The target was an RRM domain-containing protein from Burkholderiaceae.

Target sequence: MGDLWVGNVDESTTDEEIRDFLCKYGFPLSDSIKRVSGTGNRPAAVVSFDSVEPHVLRTFQPRIHNMFWKNHRLVVQVMPERHEL

Starting nanobody, numbered sequentially along the chain: EVQLLESGGGEVQPGGSLRLSCAASGFTISDFSMSWYRQAPGKQREWVSTILPDGSTFYAESVKGRFTISRDNAKNTLYLQMSSLRAEDTAVYYCATYLFPTPGNPVKRGFYWGQGTLVTVKP

Folding the sequences together gives this model.
């Protein structure tokens, strides 16, 4: 199971828009999206891929990292695997 | 109406080959990323392979070099050629996609899954 951090995504951008974008650039099918906001931080989304290991996400991550999308430059990171604590 | 119909599953000996088909209707498969997933009994569903609109292909490490994803745009059909099959490849195989409306594809946005086709590799 892998999680993708998609930074610099406004809260006004919908989960559907995020899914459309990821699928357009070839990411495997996502499972859930959690929106993250914080005082003084730019909003982000955490996209979970229950059927996909992190190394697969690393294959696709460069396709969208630093891309200008919806008025922001995306900061895309593959998060550490949660199952190995 | 969008449909994905898998076929080609069956029983095969270790080292054997099998070709899966996924006939699509209601949208043009070359306009979207198309994927294969599989689920073995008692296990979590796992991604197997993806083909992009531009023809680029990607594979899970466990199947790389043994499986080939392809499509026939004239037949609107996705394929998975499997070779050097192993017992751990035993699973129900699904074709799947995420669709959204375009001028040529007036579809409802969402995830679409076929019913699955069973592949059994005898021990």
């Amino acid at each position: 199971m892998g999680d993708l951090w998609v930074g610099n995504v406004d809260e006004s951008t919908t989960d559907e828009e995020i899914r459309d974008f990821l699928c357009k650039y070839g990411f495997p099918l996502s499972d859930s999206i959690k929106r993250v906001s914080g005082t003084g931080n730019r909003p982000a989304a955490v996209v979970s891929f229950d059927s996909v290991e992190p190394h697969v996400l690393r294959t696709f991550q460069p396709r969208i990292h630093n891309m200008f999308w919806k008025n922001h430059r995306l900061v895309v990171q593959v998060m550490p695997e949660r199952h190995e604590l | 109406e969008v449909q994905l119909l898998e076929s080609g599953g069956g029983e095969v000996q270790p080292g054997g080959s099998l070709r899966l088909s996924c006939a699509a209707s209601g949208f043009t498969i070359s306009d979207f990323s198309m994927s294969w997933y599989r689920q073995a009994p008692g296990k979590q569903r796992e991604w197997v392979s993806t083909i992009l609109p531009d023809g680029s292909t990607f594979y899970a490490e466990s199947v790389k070099g043994r499986f080939t994803i392809s499509r026939d745009n004239a037949k609107n059909t996705l394929y998975l050629q499997m070779s050097s099959l192993r017992a751990e490849d035993t699973a129900v195989y699904y074709c799947a996609t995420y669709l959204f409306p375009t001028p040529g594809n007036p579809v409802k946005r969402g995830f679409y899954w076929g019913q699955g086709t069973l592949v059994t590799v005898k021990p």

All structures and binding effects described here were computed, not measured.

## Mutant 1: L52K and T97N

When the binder carried L52K and T97N, its predicted affinity fell sharply below the starting design's. L52 in CDR2 had rested against target G26, while T97 in CDR3 had only grazed target L29. The mutant could not be placed reliably. Burying a lysine's charge may have been costly, but neither substitution was tested alone.

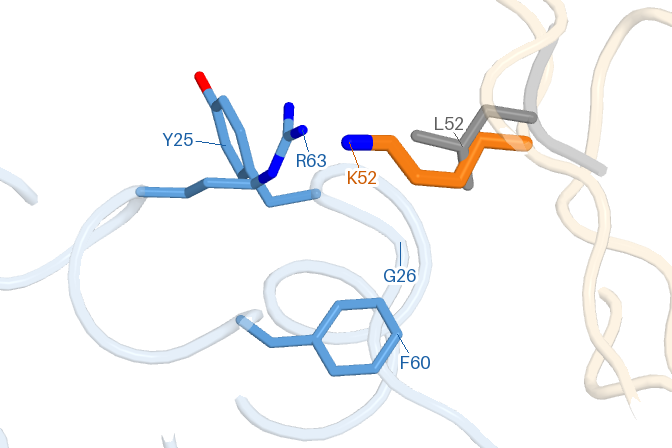
L52K near target Y25, G26, F60 and R63, with the old side chain gray, the new one orange and target residues blue. Dashes in these pictures mark polar contacts in a single prediction; the discussion ignores those that don't recur across predictions.

## Mutant 2: R109H and F111R

What R109H and F111R did was reduce predicted binding. In CDR3, R109 had formed salt bridges with target E16 and D20, and F111 had lain against target R19 and L29. The new contacts were uncertain, but histidine, shorter and mostly neutral, probably served the two acids less well.

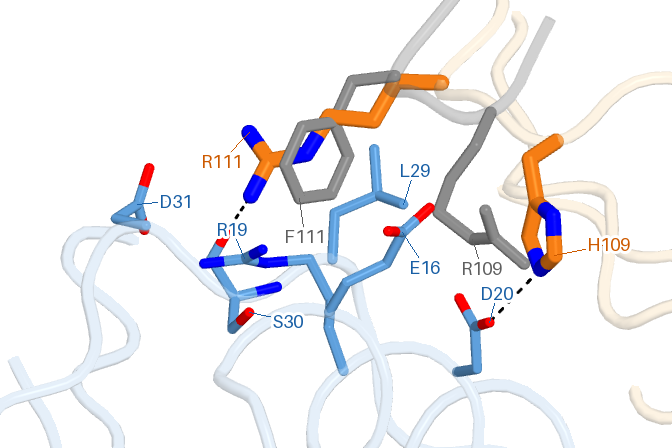
R109H and F111R beside target E16, R19, D20 and L29.

## Mutant 3: L52F and F111Y

Following L52F and F111Y, the modelled complex showed greatly impaired binding. Both substitutions added bulk, one beside target G26 and the other beside target R19 and L29. Crowding was a possible cause, though no dependable structure emerged to show it.

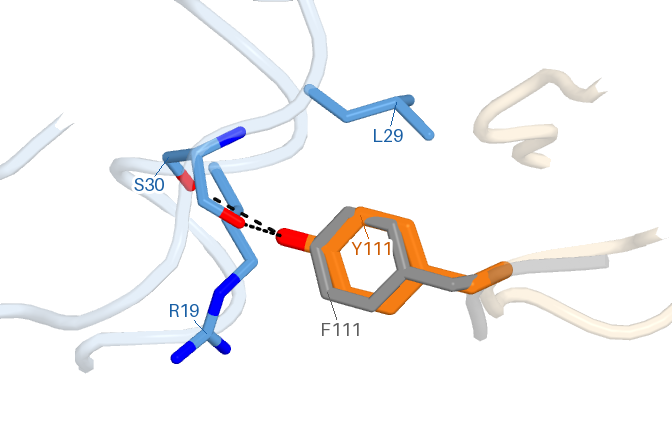
F111Y near target R19, L29 and S30.

## Mutant 4: T97V and Y98M

With T97V and Y98M, the binder's computed affinity fell. T97 had made little contact, but Y98 had covered target R19, D20 and C23 and hydrogen-bonded to D20. The mutant's position was unresolved, although losing both ring and hydroxyl plausibly loosened its hold on this helix.

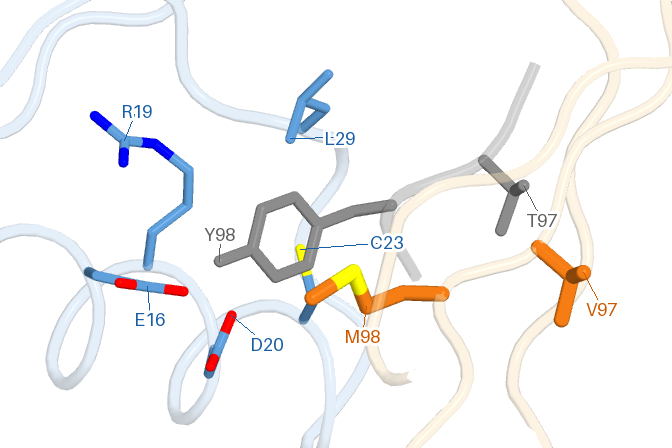
T97V and Y98M with target R19, D20, C23 and L29.

## Mutant 5: R109S and F111Q

The effect of R109S and F111Q was to cut predicted binding steeply, leaving the starting design as the current lead. No trustworthy arrangement was found. Serine could not replace the salt bridges to target E16 and D20, and glutamine removed the ring beside target R19 and L29.

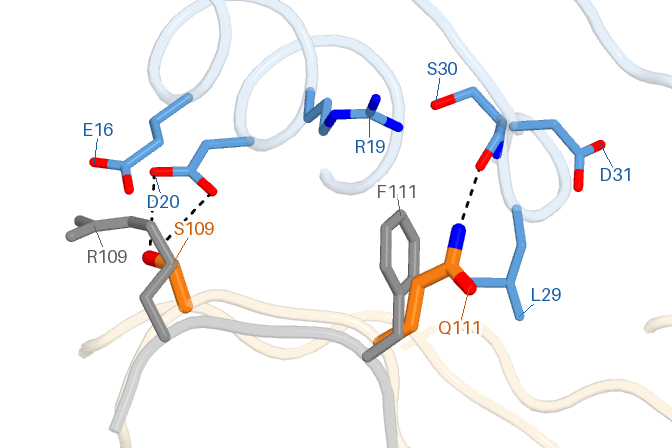
R109S and F111Q near target E16, R19, D20 and L29.

## Mutant 6: S33P and F111Q

After S33P and F111Q, the complex showed improved predicted binding, and this mutant became the current lead. In CDR1, S33 had hydrogen-bonded to the backbone of target C23, whereas proline nestled against C23 and G26. Q111 lost contact with target R19, kept L29 and hydrogen-bonded to the backbone of S30. Binder F100 also reached target C23. Since mutant 5 shared F111Q, the accompanying substitutions evidently separated the two outcomes.

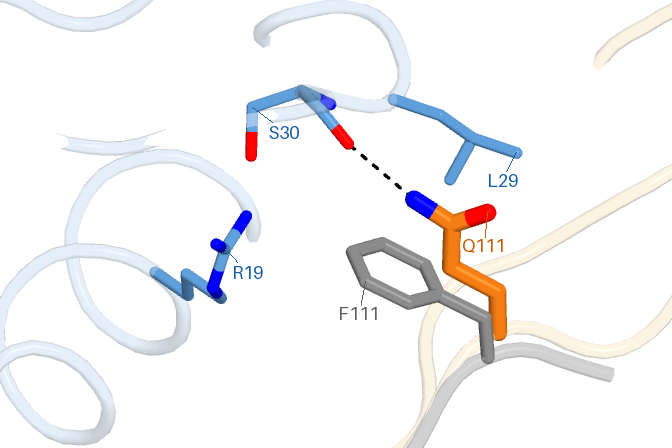
F111Q beside target R19, L29 and S30.

## Mutant 7: L52V and F100Y

Once the binder carried L52V and F100Y, its predicted affinity rose, and both were kept. V52 still touched target G26, and Y100 still lay against target D20 and C23. Binder D54, however, gained a salt bridge with target R63, perhaps because the smaller valine let CDR2 settle differently.

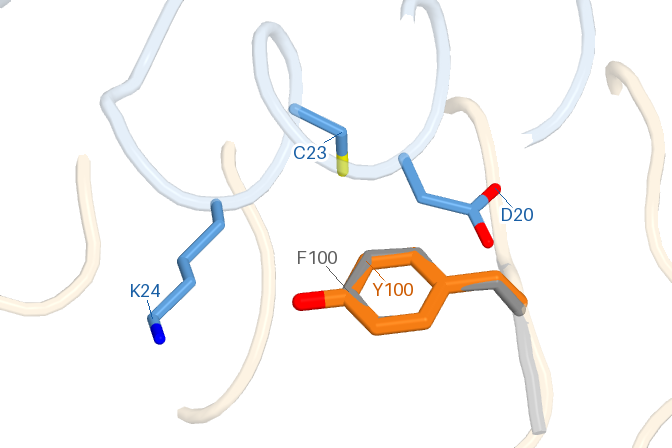
F100Y with target D20, C23 and K24.

## Mutant 8: Y98R and Y100L

What Y98R and Y100L did was weaken computed binding severely. R98 formed salt bridges with target E16 and D20 but sat near the like charge of R19. L100 and binder P33 both lost target C23, and framework Y37 lost its packing against target L29 and S51. New contacts with target K24 and H55 apparently failed to compensate.

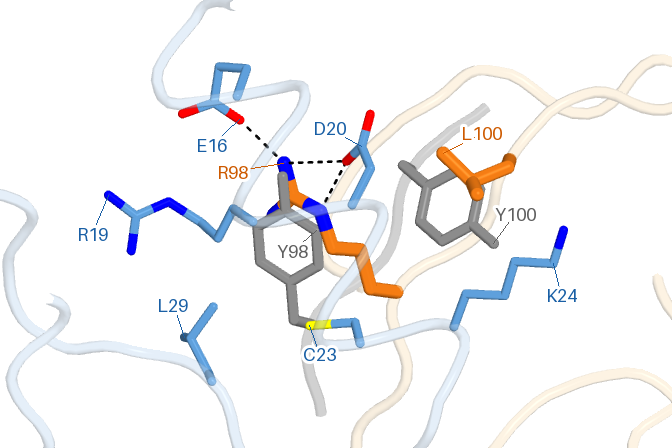
Y98R and Y100L near target E16, R19, D20 and C23.

## Mutant 9: F58Y and T97V

Following F58Y and T97V, predicted binding was much poorer. In CDR2, Y58 kept the contact with target F60 and added a hydrogen bond to R63, while binder D54 lost its salt bridge to that arginine. V97, like threonine, only brushed target L29. The new hydroxyl may have competed with a more valuable charge pair.

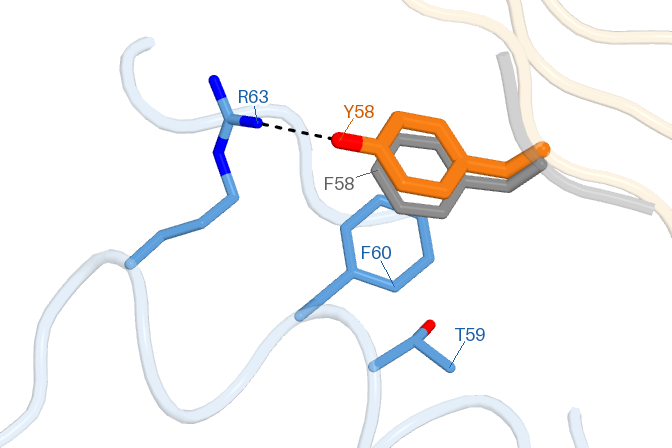
F58Y beside target T59, F60 and R63.

## Mutant 10: F58P and Q111D

With F58P and Q111D, the binder's predicted affinity rose greatly, making this the current lead. P58 stayed against target F60. D111 retained target L29 and traded the backbone hydrogen bond at S30 for a salt bridge with R19.

Elsewhere, binder F32 reached target C23, and binder V52 and S56 engaged target R63 through packing and a hydrogen bond, respectively. Framework Y37 lost its hydrogen bond to target L29. Both charge pairing and a reshaped CDR2 may have contributed.

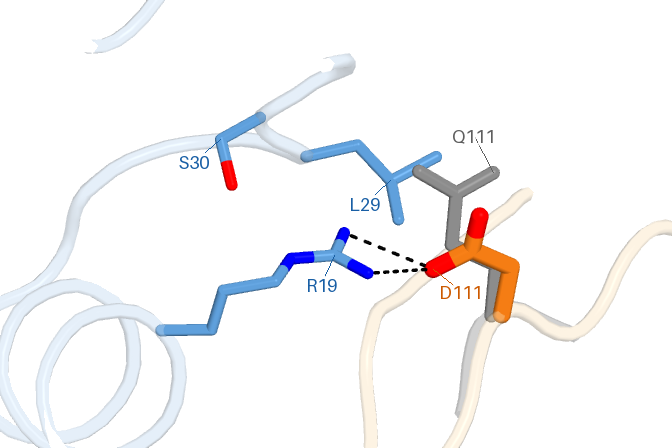
Q111D near target R19, L29 and S30.

## Mutant 11: P58E and Y98T

The effect of P58E and Y98T was a large drop in computed binding, with no reliable docking geometry. Glutamate put a charge where proline had met target F60, and threonine was probably too short to span target R19, D20 and C23 as tyrosine had.

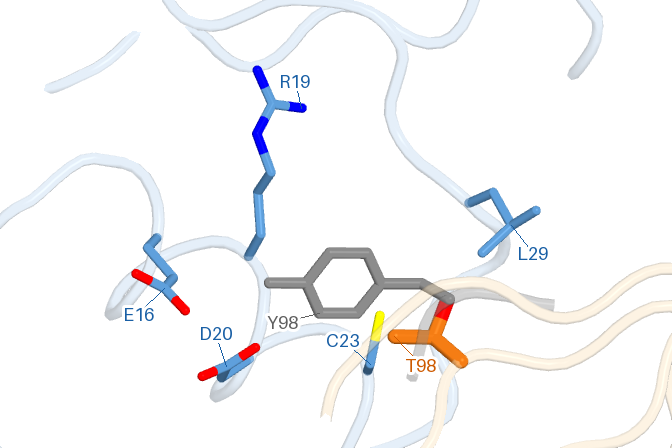
Y98T with target R19, D20 and C23.

## Mutant 12: P58I and R109G

After P58I and R109G, the modelled complex showed far weaker binding, and its contacts could not be assigned. Glycine removed the side chain that had paired with target E16 and D20. Isoleucine remained nonpolar, suiting target F60 in principle, but lacked proline's backbone constraint.

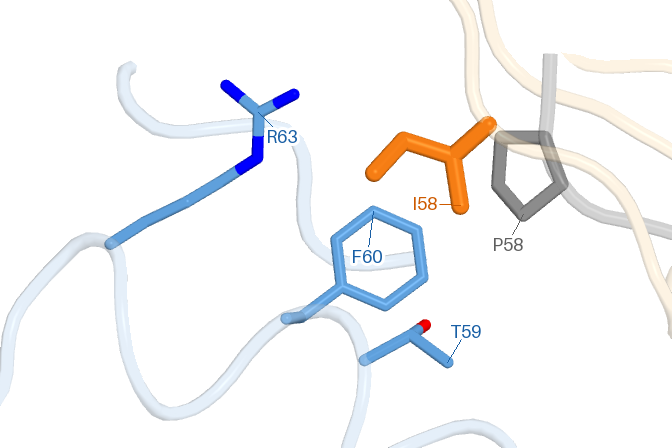
P58I beside target T59, F60 and R63.

## Mutant 13: Y98E and Y100R

When the binder carried Y98E and Y100R, its expected affinity fell steeply. Both tyrosines had lain against target D20 and C23. The mutant's placement was uncertain, but flexible charged chains probably packed less well, and E98 may have been repelled by target D20.

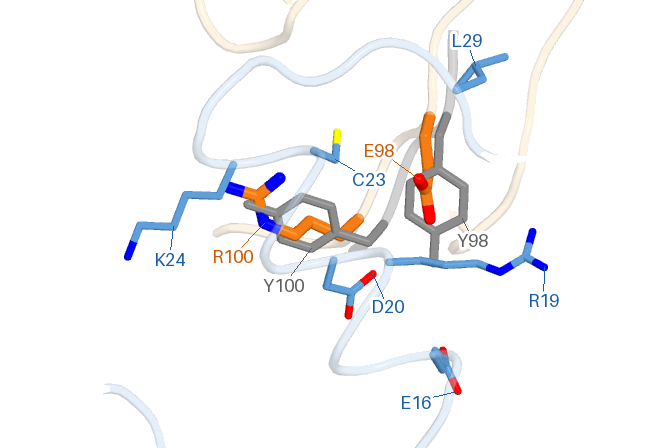
Y98E and Y100R near target R19, D20, C23 and K24.

## Mutant 14: P33F and S56Y

What P33F and S56Y did was greatly reduce predicted binding. P33 had fitted against target C23 and G26, and S56 had hydrogen-bonded to target R63. Large rings may have overfilled these sites, though the model was too uncertain to tell.

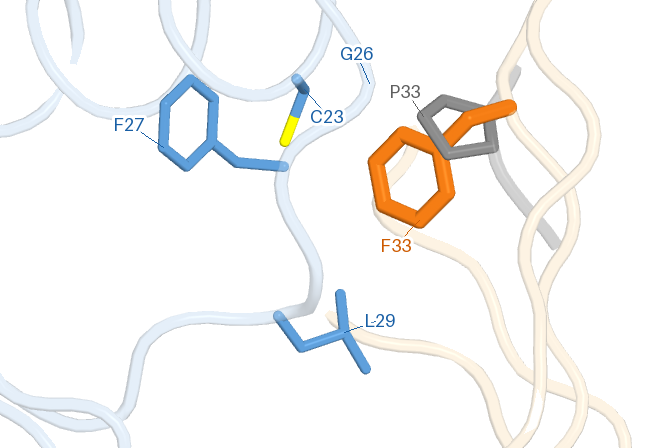
P33F with target C23, G26, F27 and L29.

## Mutant 15: P33H and Y98R

Following P33H and Y98R, computed binding was severely impaired. H33 kept target C23 but lost G26, while R98 preserved tyrosine's packing partners and formed salt bridges with target E16 and D20. Binder F32 lost target C23, and framework contacts around target S51 rearranged. These mixed changes did not clearly explain so large a decline.

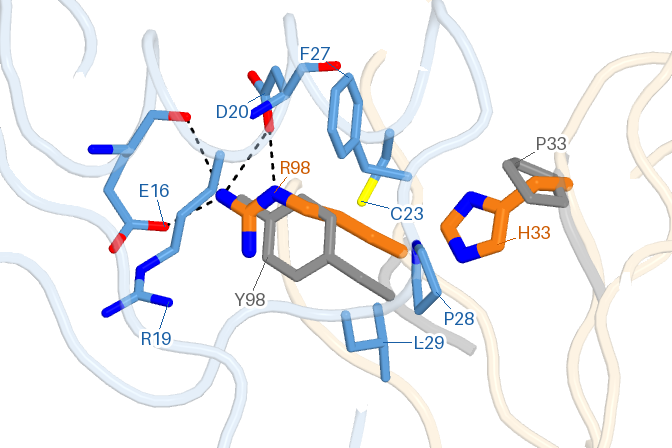
P33H and Y98R beside target E16, R19, D20 and C23.

## Mutant 16: P58L and Y98D

With P58L and Y98D, predicted affinity fell far below the current lead's, and no convincing binding mode emerged. Leucine replaced the compact ring beside target F60. Aspartate removed an aromatic surface and probably brought negative charge near target D20, tyrosine's former hydrogen-bond partner.

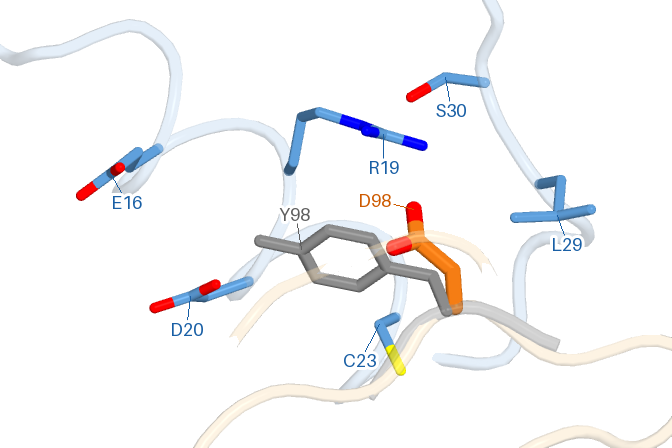
Y98D, laid onto the current lead's pose, near target E16, R19, D20 and C23.

## What the predictions favored

Mutant 10 ranked highest, with far better predicted binding than the start. It differed from that design by S33P, L52V, F58P, F100Y and F111D.

Final sequence: EVQLLESGGGEVQPGGSLRLSCAASGFTISDFPMSWYRQAPGKQREWVSTIVPDGSTPYAESVKGRFTISRDNAKNTLYLQMSSLRAEDTAVYYCATYLYPTPGNPVKRGDYWGQGTLVTVKP

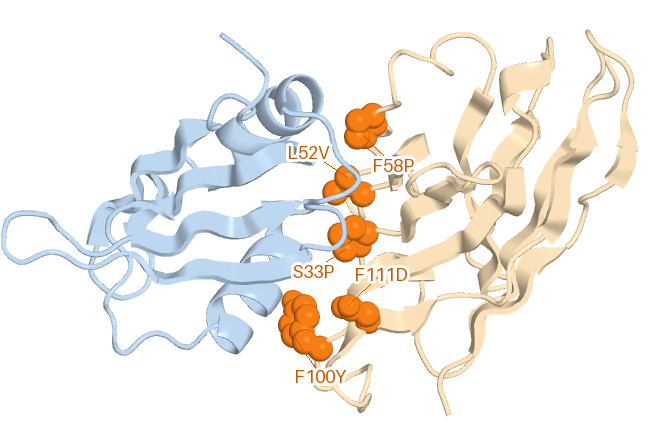
The final complex, with the target pale blue, the binder pale orange and side chains that differ from the start as orange spheres.

Because substitutions came in pairs, preferences at single positions remained inferences. Against the target helix bearing E16, R19, D20 and C23, the predictions favored aromatic packing and matched charges from CDR3: tyrosines at 98 and 100, arginine at 109 for the two acids, and aspartate at 111 for R19.

Elsewhere they favored compact binder residues, with P33 against target C23 and G26, V52 against G26 and R63, and P58 against F60. Binder D54 and S56 supplied polar partners for target R63, while framework Y37, W47 and W113 covered the surface around target P28, L29 and S51.

The predictions disfavored every mutant that replaced binder Y98 or R109, or put larger side chains such as phenylalanine at 33 or 52. They also argued against adding a salt bridge or hydrogen bond at the expense of packing around target C23 or the charge pair with target R63.